The target is a GGDEF domain-containing protein from Aeromonas caviae.

Target sequence: MLLLDVDHFKKVNDQLGHHVGDSVLTGVAQCIEEQLRSLDRVGRNGGEEFLVLLPDTLLGEAVEVAERIRLAVACLEIEGVPADHPIHISIGCAQYKPEDDNLGELVRRADEAMYEAKLAGRNRVMTAR

Starting minibinder sequence: RKNSEPVARSSVREGNVFISIFALRIRKKVMVGLLFVDYETGAWTIEEFKVPKERAKTLEEILEVMREIYEEYEEEMRERVEEAVEARRQ

In silico complex, binder last:
Amino acid sequence: MLLLDVDHFKKVNDQLGHHVGDSVLTGVAQCIEEQLRSLDRVGRNGGEEFLVLLPDTLLGEAVEVAERIRLAVACLEIEGVPADHPIHISIGCAQYKPEDDNLGELVRRADEAMYEAKLAGRNRVMTAR
Amino acid sequence: RKNSEPVARSSVREGNVFISIFALRIRKKVMVGLLFVDYETGAWTIEEFKVPKERAKTLEEILEVMREIYEEYEEEMRERVEEAVEARRQ
Repeated sequence: MLLLDVDHFKKVNDQLGHHVGDSVLTGVAQCIEEQLRSLDRVGRNGGEEFLVLLPDTLLGEAVEVAERIRLAVACLEIEGVPADHPIHISIGCAQYKPEDDNLGELVRRADEAMYEAKLAGRNRVMTAR
Repeated sequence: RKNSEPVARSSVREGNVFISIFALRIRKKVMVGLLFVDYETGAWTIEEFKVPKERAKTLEEILEVMREIYEEYEEEMRERVEEAVEARRQ
């Protein structure tokens, strides 16, 4: 499972306008969908936050999917976004554990990893422990 | 019209290490990623490469670039993931 958050999204809206911010979210959503298989699922988990489910996927494959998404987003060309200020995302990656009593625990671990990605400087993937 | 498109990938597991090399076409560019992940600790490392336009015209050319990258950087990337494993264990 992946939790993804658009880096500095409030700044995008504040400096470039909500119209550009909406275009950023649309472009990011498209980048995510382009990296997924038919059984994978993506949904919004908040305003600038996305949740991705990867059935039957081991940690290495999940990190690869996350890195493909991150690279694709960093290369997005969106009208209104300066080429010298590309859009980045921070991603938390968690693999299901038998100790997870429900989906909420899996989400919590991915969220902690995403928070660590932001603290480490953003524009990166972090794996949950 | 897609913003990005997977072009090619190859992966293998050697013991506890997952190794993947992949290529993406992103608009007018082709990018290659070389990824090492340790399954035991979850530690990982990646290196990114831009394929020169003159070598990104055909799938055969892109696959050749991917092979060259793997051969040139494999040992360095193994060392980097081992360093990441040690850092995560501390």

All structures and outcomes described here are computed predictions, not measurements.

## Trial 1: P6L

Binder P6, in the first strand, only grazes target E34 and Q35. With P6L, predicted affinity increases greatly, and the variant becomes the incumbent, the design on which further mutations are made. L6 rests against target R68, probably because leucine can reach the aliphatic stem of the arginine where the compact proline ring cannot.

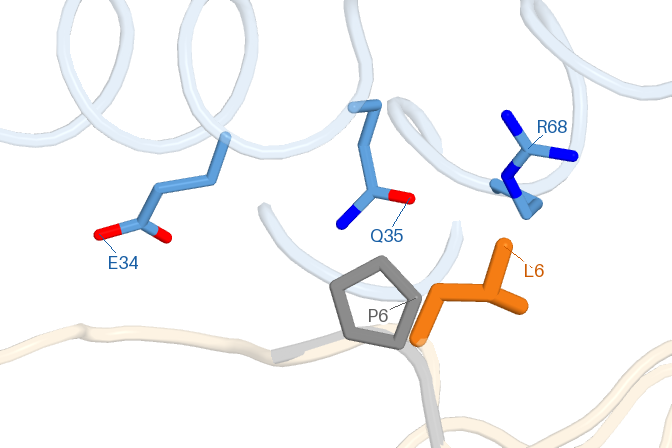
P6L with target E34, Q35 and R68, showing the old side chain in gray, the new one in orange and target residues in blue. Throughout, dashed lines are the polar contacts of just the one model drawn; only those that persist from model to model count as bonds in the text.

## Trial 2: V37A

V37A shortens a third-strand residue that sits against target G60. Predicted binding is reduced, and valine stays. A37 scarcely reaches the glycine, although binder R9 gains packing with target E64. Because glycine has no side chain, the binder likely has to supply the bulk here.

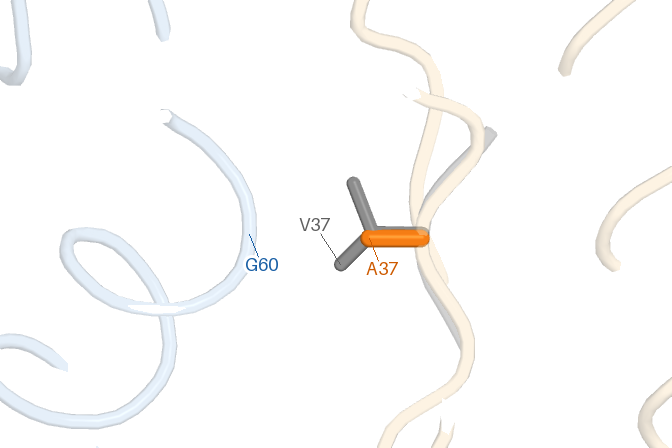
V37A beside target G60.

## Trial 3: F22E

In the second strand, F22E replaces a ring that lies across target E64, R68 and L71. The variant comes out far behind in the prediction and is discarded. No reliable binding geometry emerges. Plausibly, glutamate both removes a broad nonpolar surface and brings negative charge toward target E64.

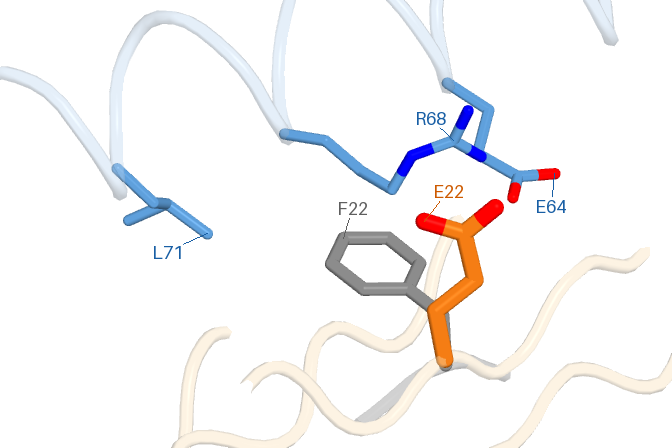
F22E overlaid on the earlier design's pose, with target E64, R68 and L71.

## Trial 4: S20M

Binder S20, also in the second strand, hydrogen-bonds to target E64. S20M is expected to reduce affinity sharply, so serine is retained. The variant's placement on the target is uncertain, but methionine cannot donate that hydrogen bond and may be too long for the space.

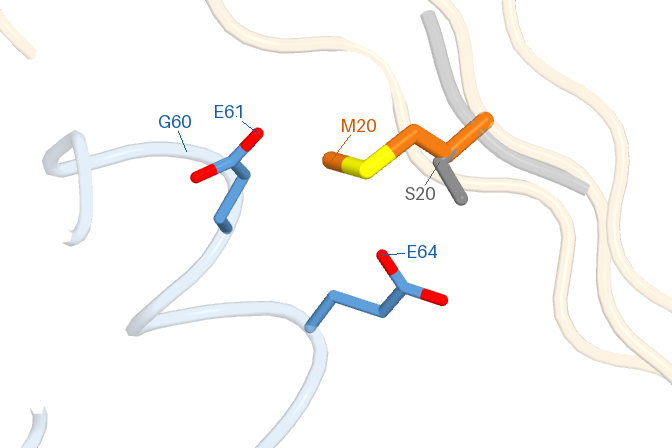
S20M with target G60, E61 and E64.

## Trial 5: L24H

L24H puts a polar ring in place of a second-strand leucine that leans on target R68. Predicted affinity decreases steeply, and the incumbent stands. H24 still meets target R68, adds A72 and hydrogen-bonds to Q35, so the contacts alone do not explain the loss. The cost of partly burying histidine may contribute.

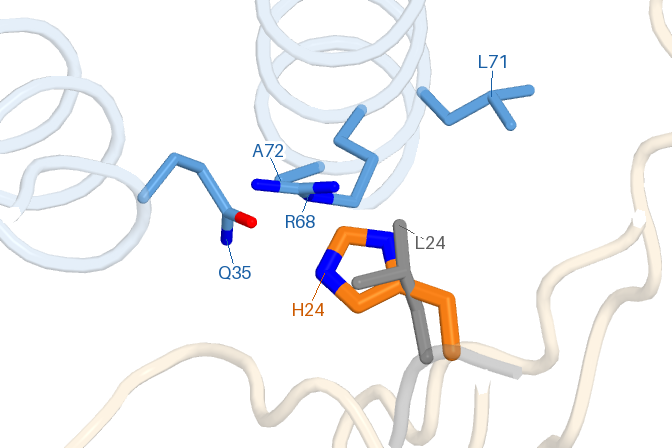
L24H among target Q35, R68, L71 and A72.

## Trial 6: R9M

Binder R9, in the first strand, forms a salt bridge with target E64 while lying near the like-charged target R68. R9M ranks far lower in the prediction and is dropped. Its contacts cannot be assigned with confidence. The salt bridge appears to be worth more than any relief from repulsion between the arginines.

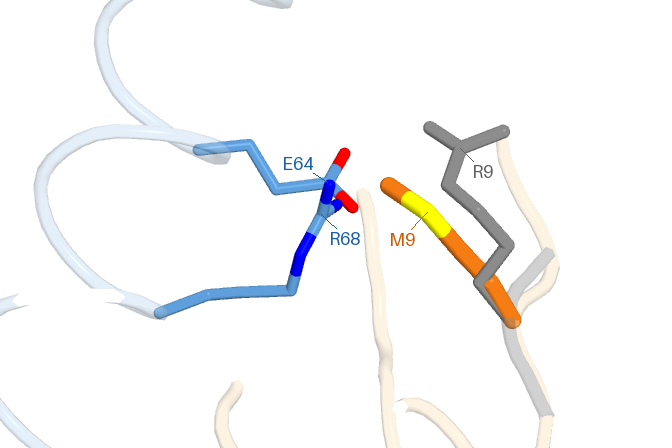
R9M overlaid on the earlier design's pose, with target E64 and R68.

## Trial 7: S20D

S20D substitutes an acid for the serine that hydrogen-bonds to target E64. Predicted binding is greatly reduced, and the mutation is rejected. D20 presses against that glutamate without the hydrogen bond, placing two negative charges together. Elsewhere, binder R9 and I26 gain packing, while binder W44 loses target E67. Together with S20M, this suggests that the position needs a small, neutral hydrogen-bond donor.

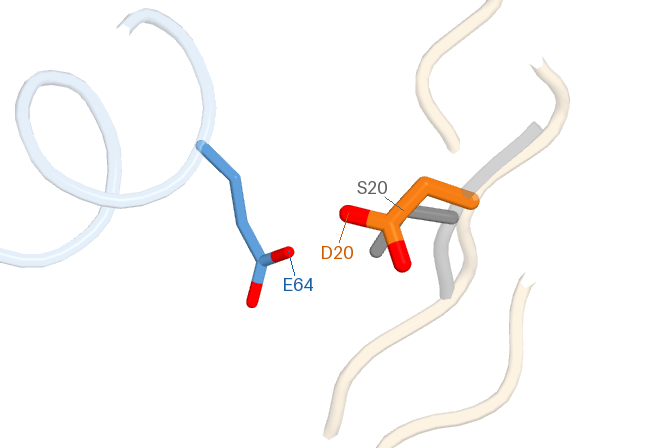
S20D beside target E64.

## Trial 8: K2P/F22Y/I46V

K2P/F22Y/I46V alters an N-terminal loop residue touching target E34, the ring covering target E64, R68 and L71, and a fourth-strand residue against target E67. Predicted binding is essentially unchanged, so none is adopted. P2 and V46 make only marginal contact. Y22 keeps target E64 and R68, while binder M31 picks up target L71. An aromatic replacement seems tolerable at position 22, although opposing effects could be cancelling.

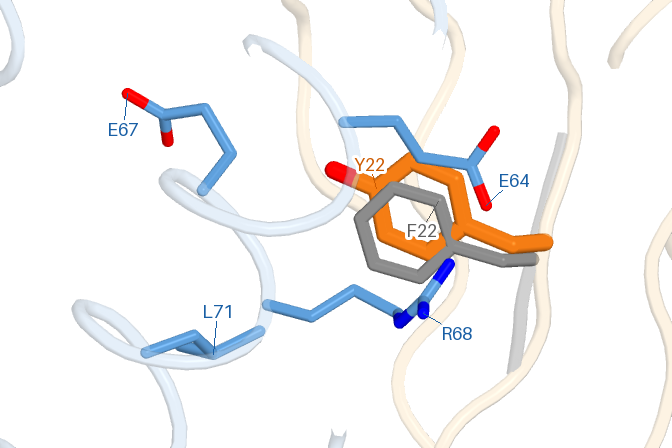
F22Y with target E64, E67, R68 and L71.

## Trial 9: N3L/I46V/L63E

Binder N3 touches target L76 and makes a backbone hydrogen bond to target E34. Binder I46 meets target E67, and L63, in the binder's helix, has no lasting contact. N3L/I46V/L63E comes out ahead in the prediction, and all three mutations are carried forward.

L3 preserves the backbone bond and nestles against target G27, Q30, C31 and L76. V46 still meets target E67, and E63 stays out of the interface. The wider nonpolar coverage by L3 is a plausible cause, but no variant isolates it.

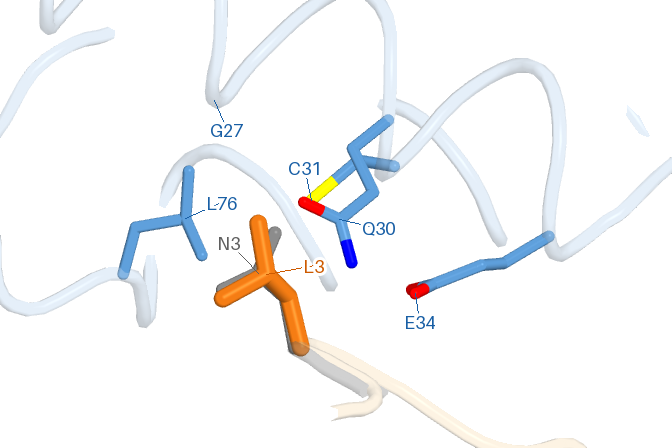
N3L with target G27, Q30, C31, E34 and L76.

## Trial 10: L24F/R27F/E48Q

Binder L24 now covers target R68 and L71, and the binder's loop residue R27 pairs with target E77. Fourth-strand E48 forms a salt bridge with target R70, touches L71 and lies near E67. With L24F/R27F/E48Q, predicted affinity decreases greatly, and the incumbent is kept.

Both salt bridges disappear. F24 trades target R68 for A72, F27 lies against target L76 and E77, and Q48 retains target L71. Lost charge pairing, a poorly fitting ring or both could be responsible.

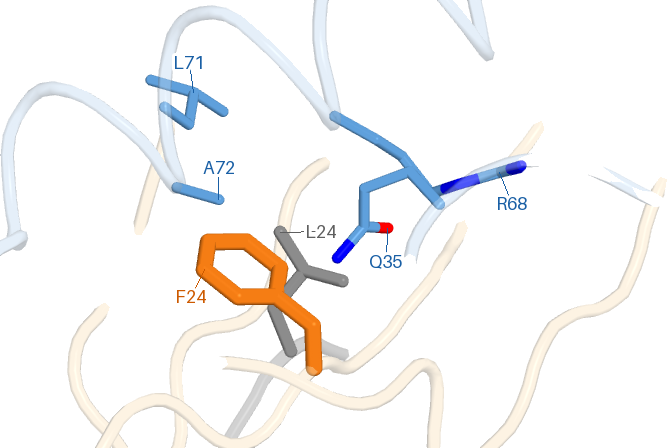
L24F with target Q35, R68, L71 and A72.

## Trial 11: E86A

E86A removes a charge from the binder's helix, at a site with no persistent target contact. The variant ranks about level in the prediction and is not kept. Alanine finds no partner either, consistent with a position outside the interface.

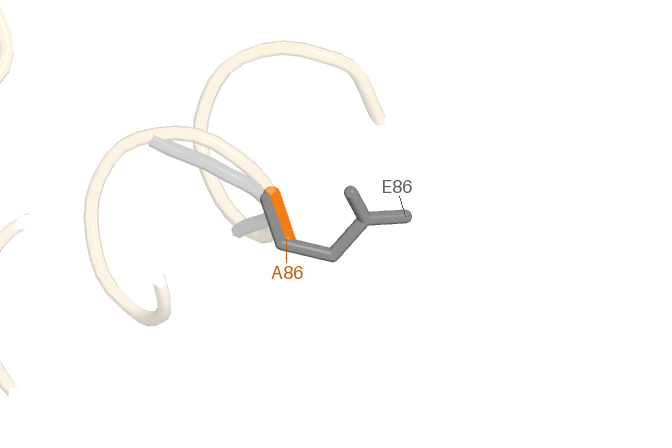
E86A, with no target residue near enough to be drawn.

## Trial 12: L3D/L35F/E48V

L3D/L35F/E48V changes the leucine lying on target G27, Q30, C31 and L76, a third-strand leucine against target E64, and the salt-bridge partner of target R70. The combination is expected to reduce affinity severely and is set aside. The complex cannot be modelled reliably. Charge on a largely nonpolar patch, crowding by F35 and loss of the salt bridge are all possible causes.

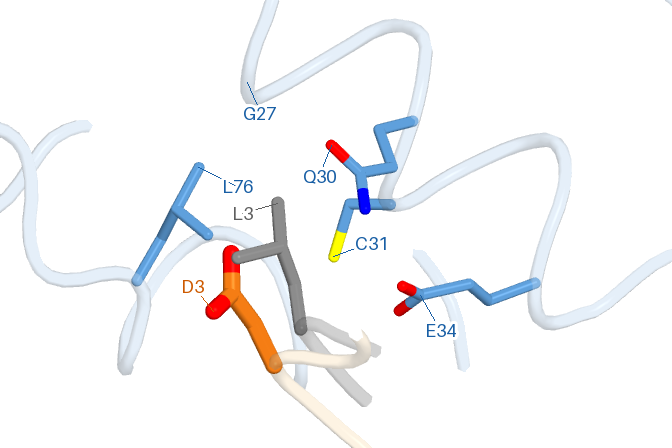
L3D with target G27, Q30, C31, E34 and L76.

## Trial 13: E5F/V37A/G42L

In the binder, first-strand E5 brushes target Q35, V37 contacts target L59, G60 and V63, and fourth-strand G42 hydrogen-bonds through its backbone to target T127. E5F/V37A/G42L falls far behind in the prediction, leaving the incumbent in place. There is no dependable structure to interpret. V37A is already unfavorable alone, and a side chain at position 42 might obstruct the close backbone approach, but each mutation's share is unknown.

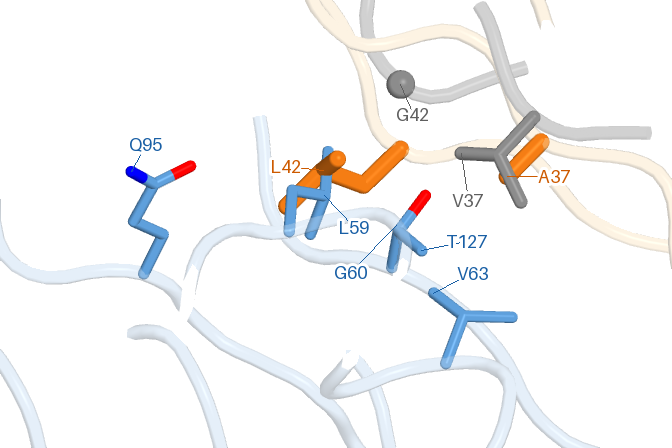
G42L and V37A overlaid on the earlier design's pose, with target L59, G60, V63, Q95 and T127.

## Trial 14: W44H

W44H shrinks a fourth-strand ring that rests on target V63, E67 and V125. Predicted binding is improved, and this variant becomes the incumbent. H44 gives up target E67 but keeps both valines and adds a hydrogen bond to the backbone of target V125. Histidine probably suits the site by combining enough ring surface for packing with a well-placed polar nitrogen.

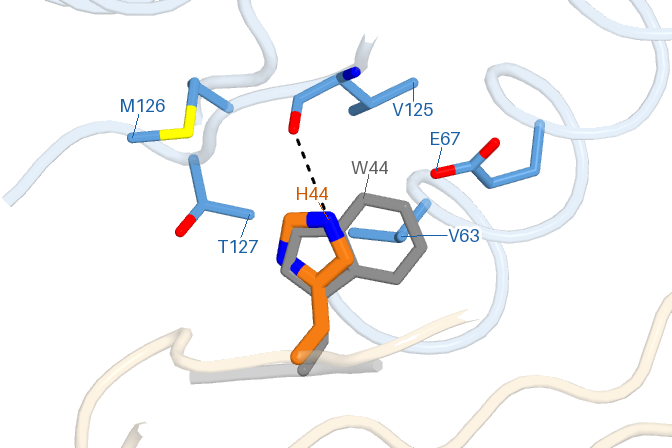
W44H with target V63, E67, V125, M126 and T127.

## Trial 15: R27L

Binder R27 lies along target E77 and forms a salt bridge with it. R27L leaves predicted affinity about the same, and arginine is retained. L27 maintains the packing without the charge, suggesting that this salt bridge contributes little, perhaps because water competes for it.

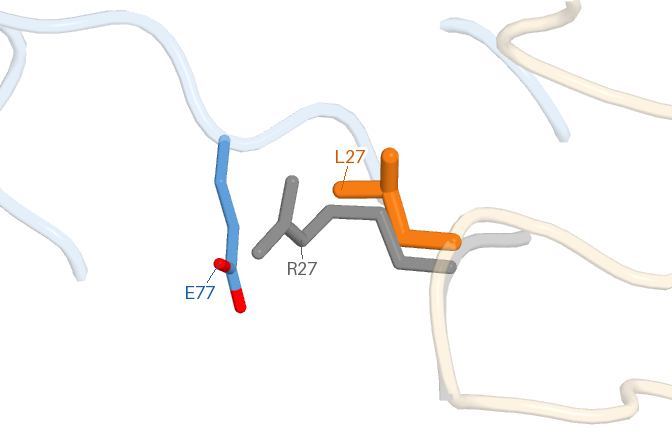
R27L beside target E77.

## Trial 16: K2M/F22Q/H44D

Binder K2 touches target E34, F22 spans target E64, E67 and R68, and H44 engages target V63 and V125. K2M/F22Q/H44D ranks lower in the prediction and is not adopted.

M2 keeps its contact, and Q22 hydrogen-bonds to target R68 and the E64 backbone. D44 loses both valines and sits near the like-charged target E67, while binder L3 slips off target G27 and C31. The new hydrogen bonds apparently fail to offset the loss of two rings, though the effects cannot be separated.

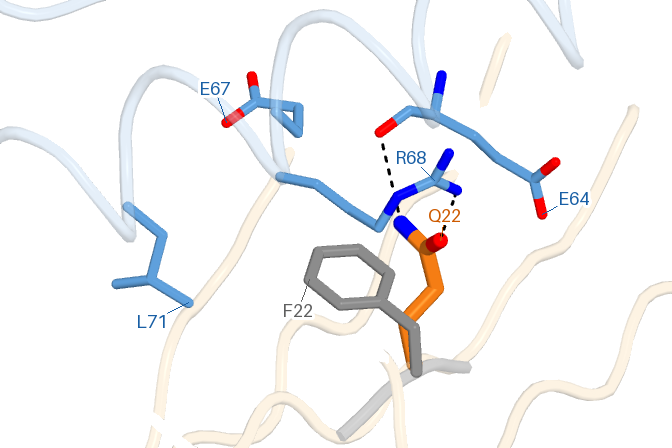
F22Q with target E64, E67, R68 and L71.

## Trial 17: L24P

L24P replaces the second-strand leucine covering target R68 and L71. Predicted affinity decreases, so leucine remains. P24 holds both contacts, adds target A72 and makes a backbone hydrogen bond to target Q35. However, binder R1, K2 and L3 lose contacts with target Q30, E34 and G27, respectively. Proline may distort the strand and thereby displace the N-terminal loop.

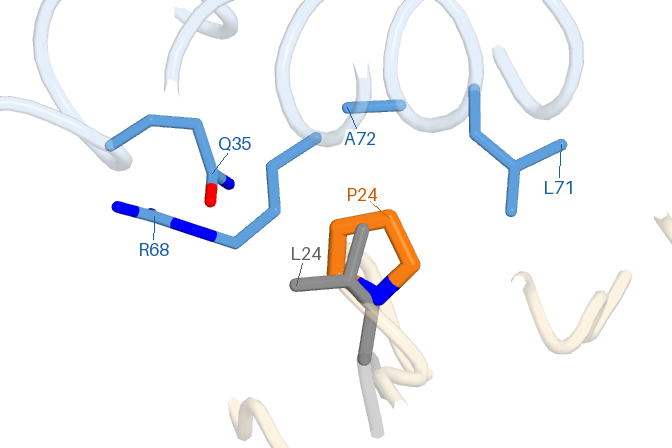
L24P with target Q35, R68, L71 and A72.

## Trial 18: R27M

R27M swaps the arginine paired with target E77 for a flexible, neutral side chain. Predicted binding is effectively unchanged, and the incumbent stays. M27 lies against target L76 and E77. As with leucine, nonpolar contact seems an adequate substitute for the charge pair.

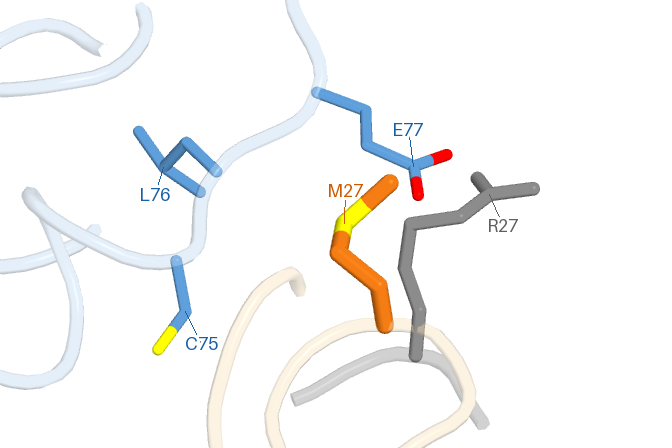
R27M with target C75, L76 and E77.

## Trial 19: K29V

Binder K29, in the third strand, makes only glancing contact with target C75. K29V comes out roughly even in the prediction and is not carried forward. V29 has no stable target contact, and the lysine probably offers little to lose.

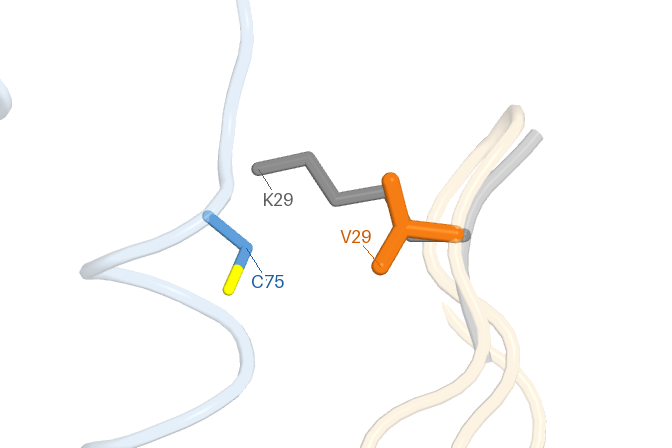
K29V near target C75.

## Final design and what the predictions favor

The best design is the incumbent from trial 14, carrying N3L/P6L/W44H/I46V/L63E. It ranks far higher than the start in predicted binding, and its interface is modelled with confidence.

Final sequence: RKLSELVARSSVREGNVFISIFALRIRKKVMVGLLFVDYETGAHTVEEFKVPKERAKTLEEIEEVMREIYEEYEEEMRERVEEAVEARRQ

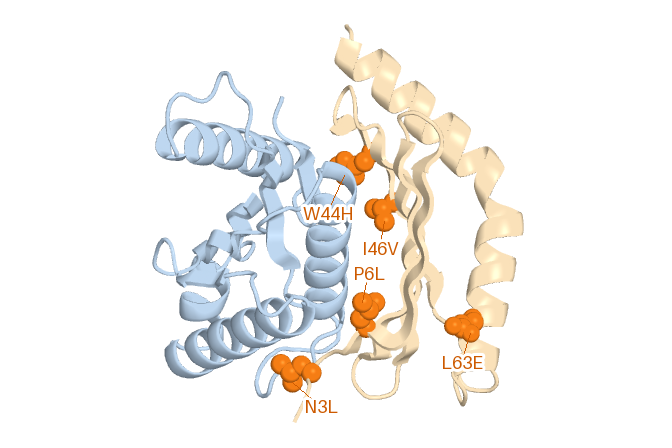
The final complex, with the target in pale blue, the binder in pale orange and side chains that differ from the start as orange spheres.

The predictions favor binder strands that lay nonpolar side chains along the target helix from L59 to C75. These include leucines at binder positions 6 and 24 against target R68, an aromatic ring at 22, and valine at 37 over target G60. Target E64 is best served by a positive charge at binder position 9 and a small hydrogen-bond donor at 20.

At the edges, the predictions favor histidine at binder position 44, bonding to the target V125 backbone. Binder L3 on the patch around target C31, G42 beside target T127, and E48 paired with target R70 also look worth keeping, though that evidence comes only from combined mutations. Binder positions 27, 29 and 86 tolerate the single changes tried.

The predictions disfavor acids facing target E64, loss of the charge at binder position 9, bulk at 20, histidine or proline at 24, and a shorter side chain at 37.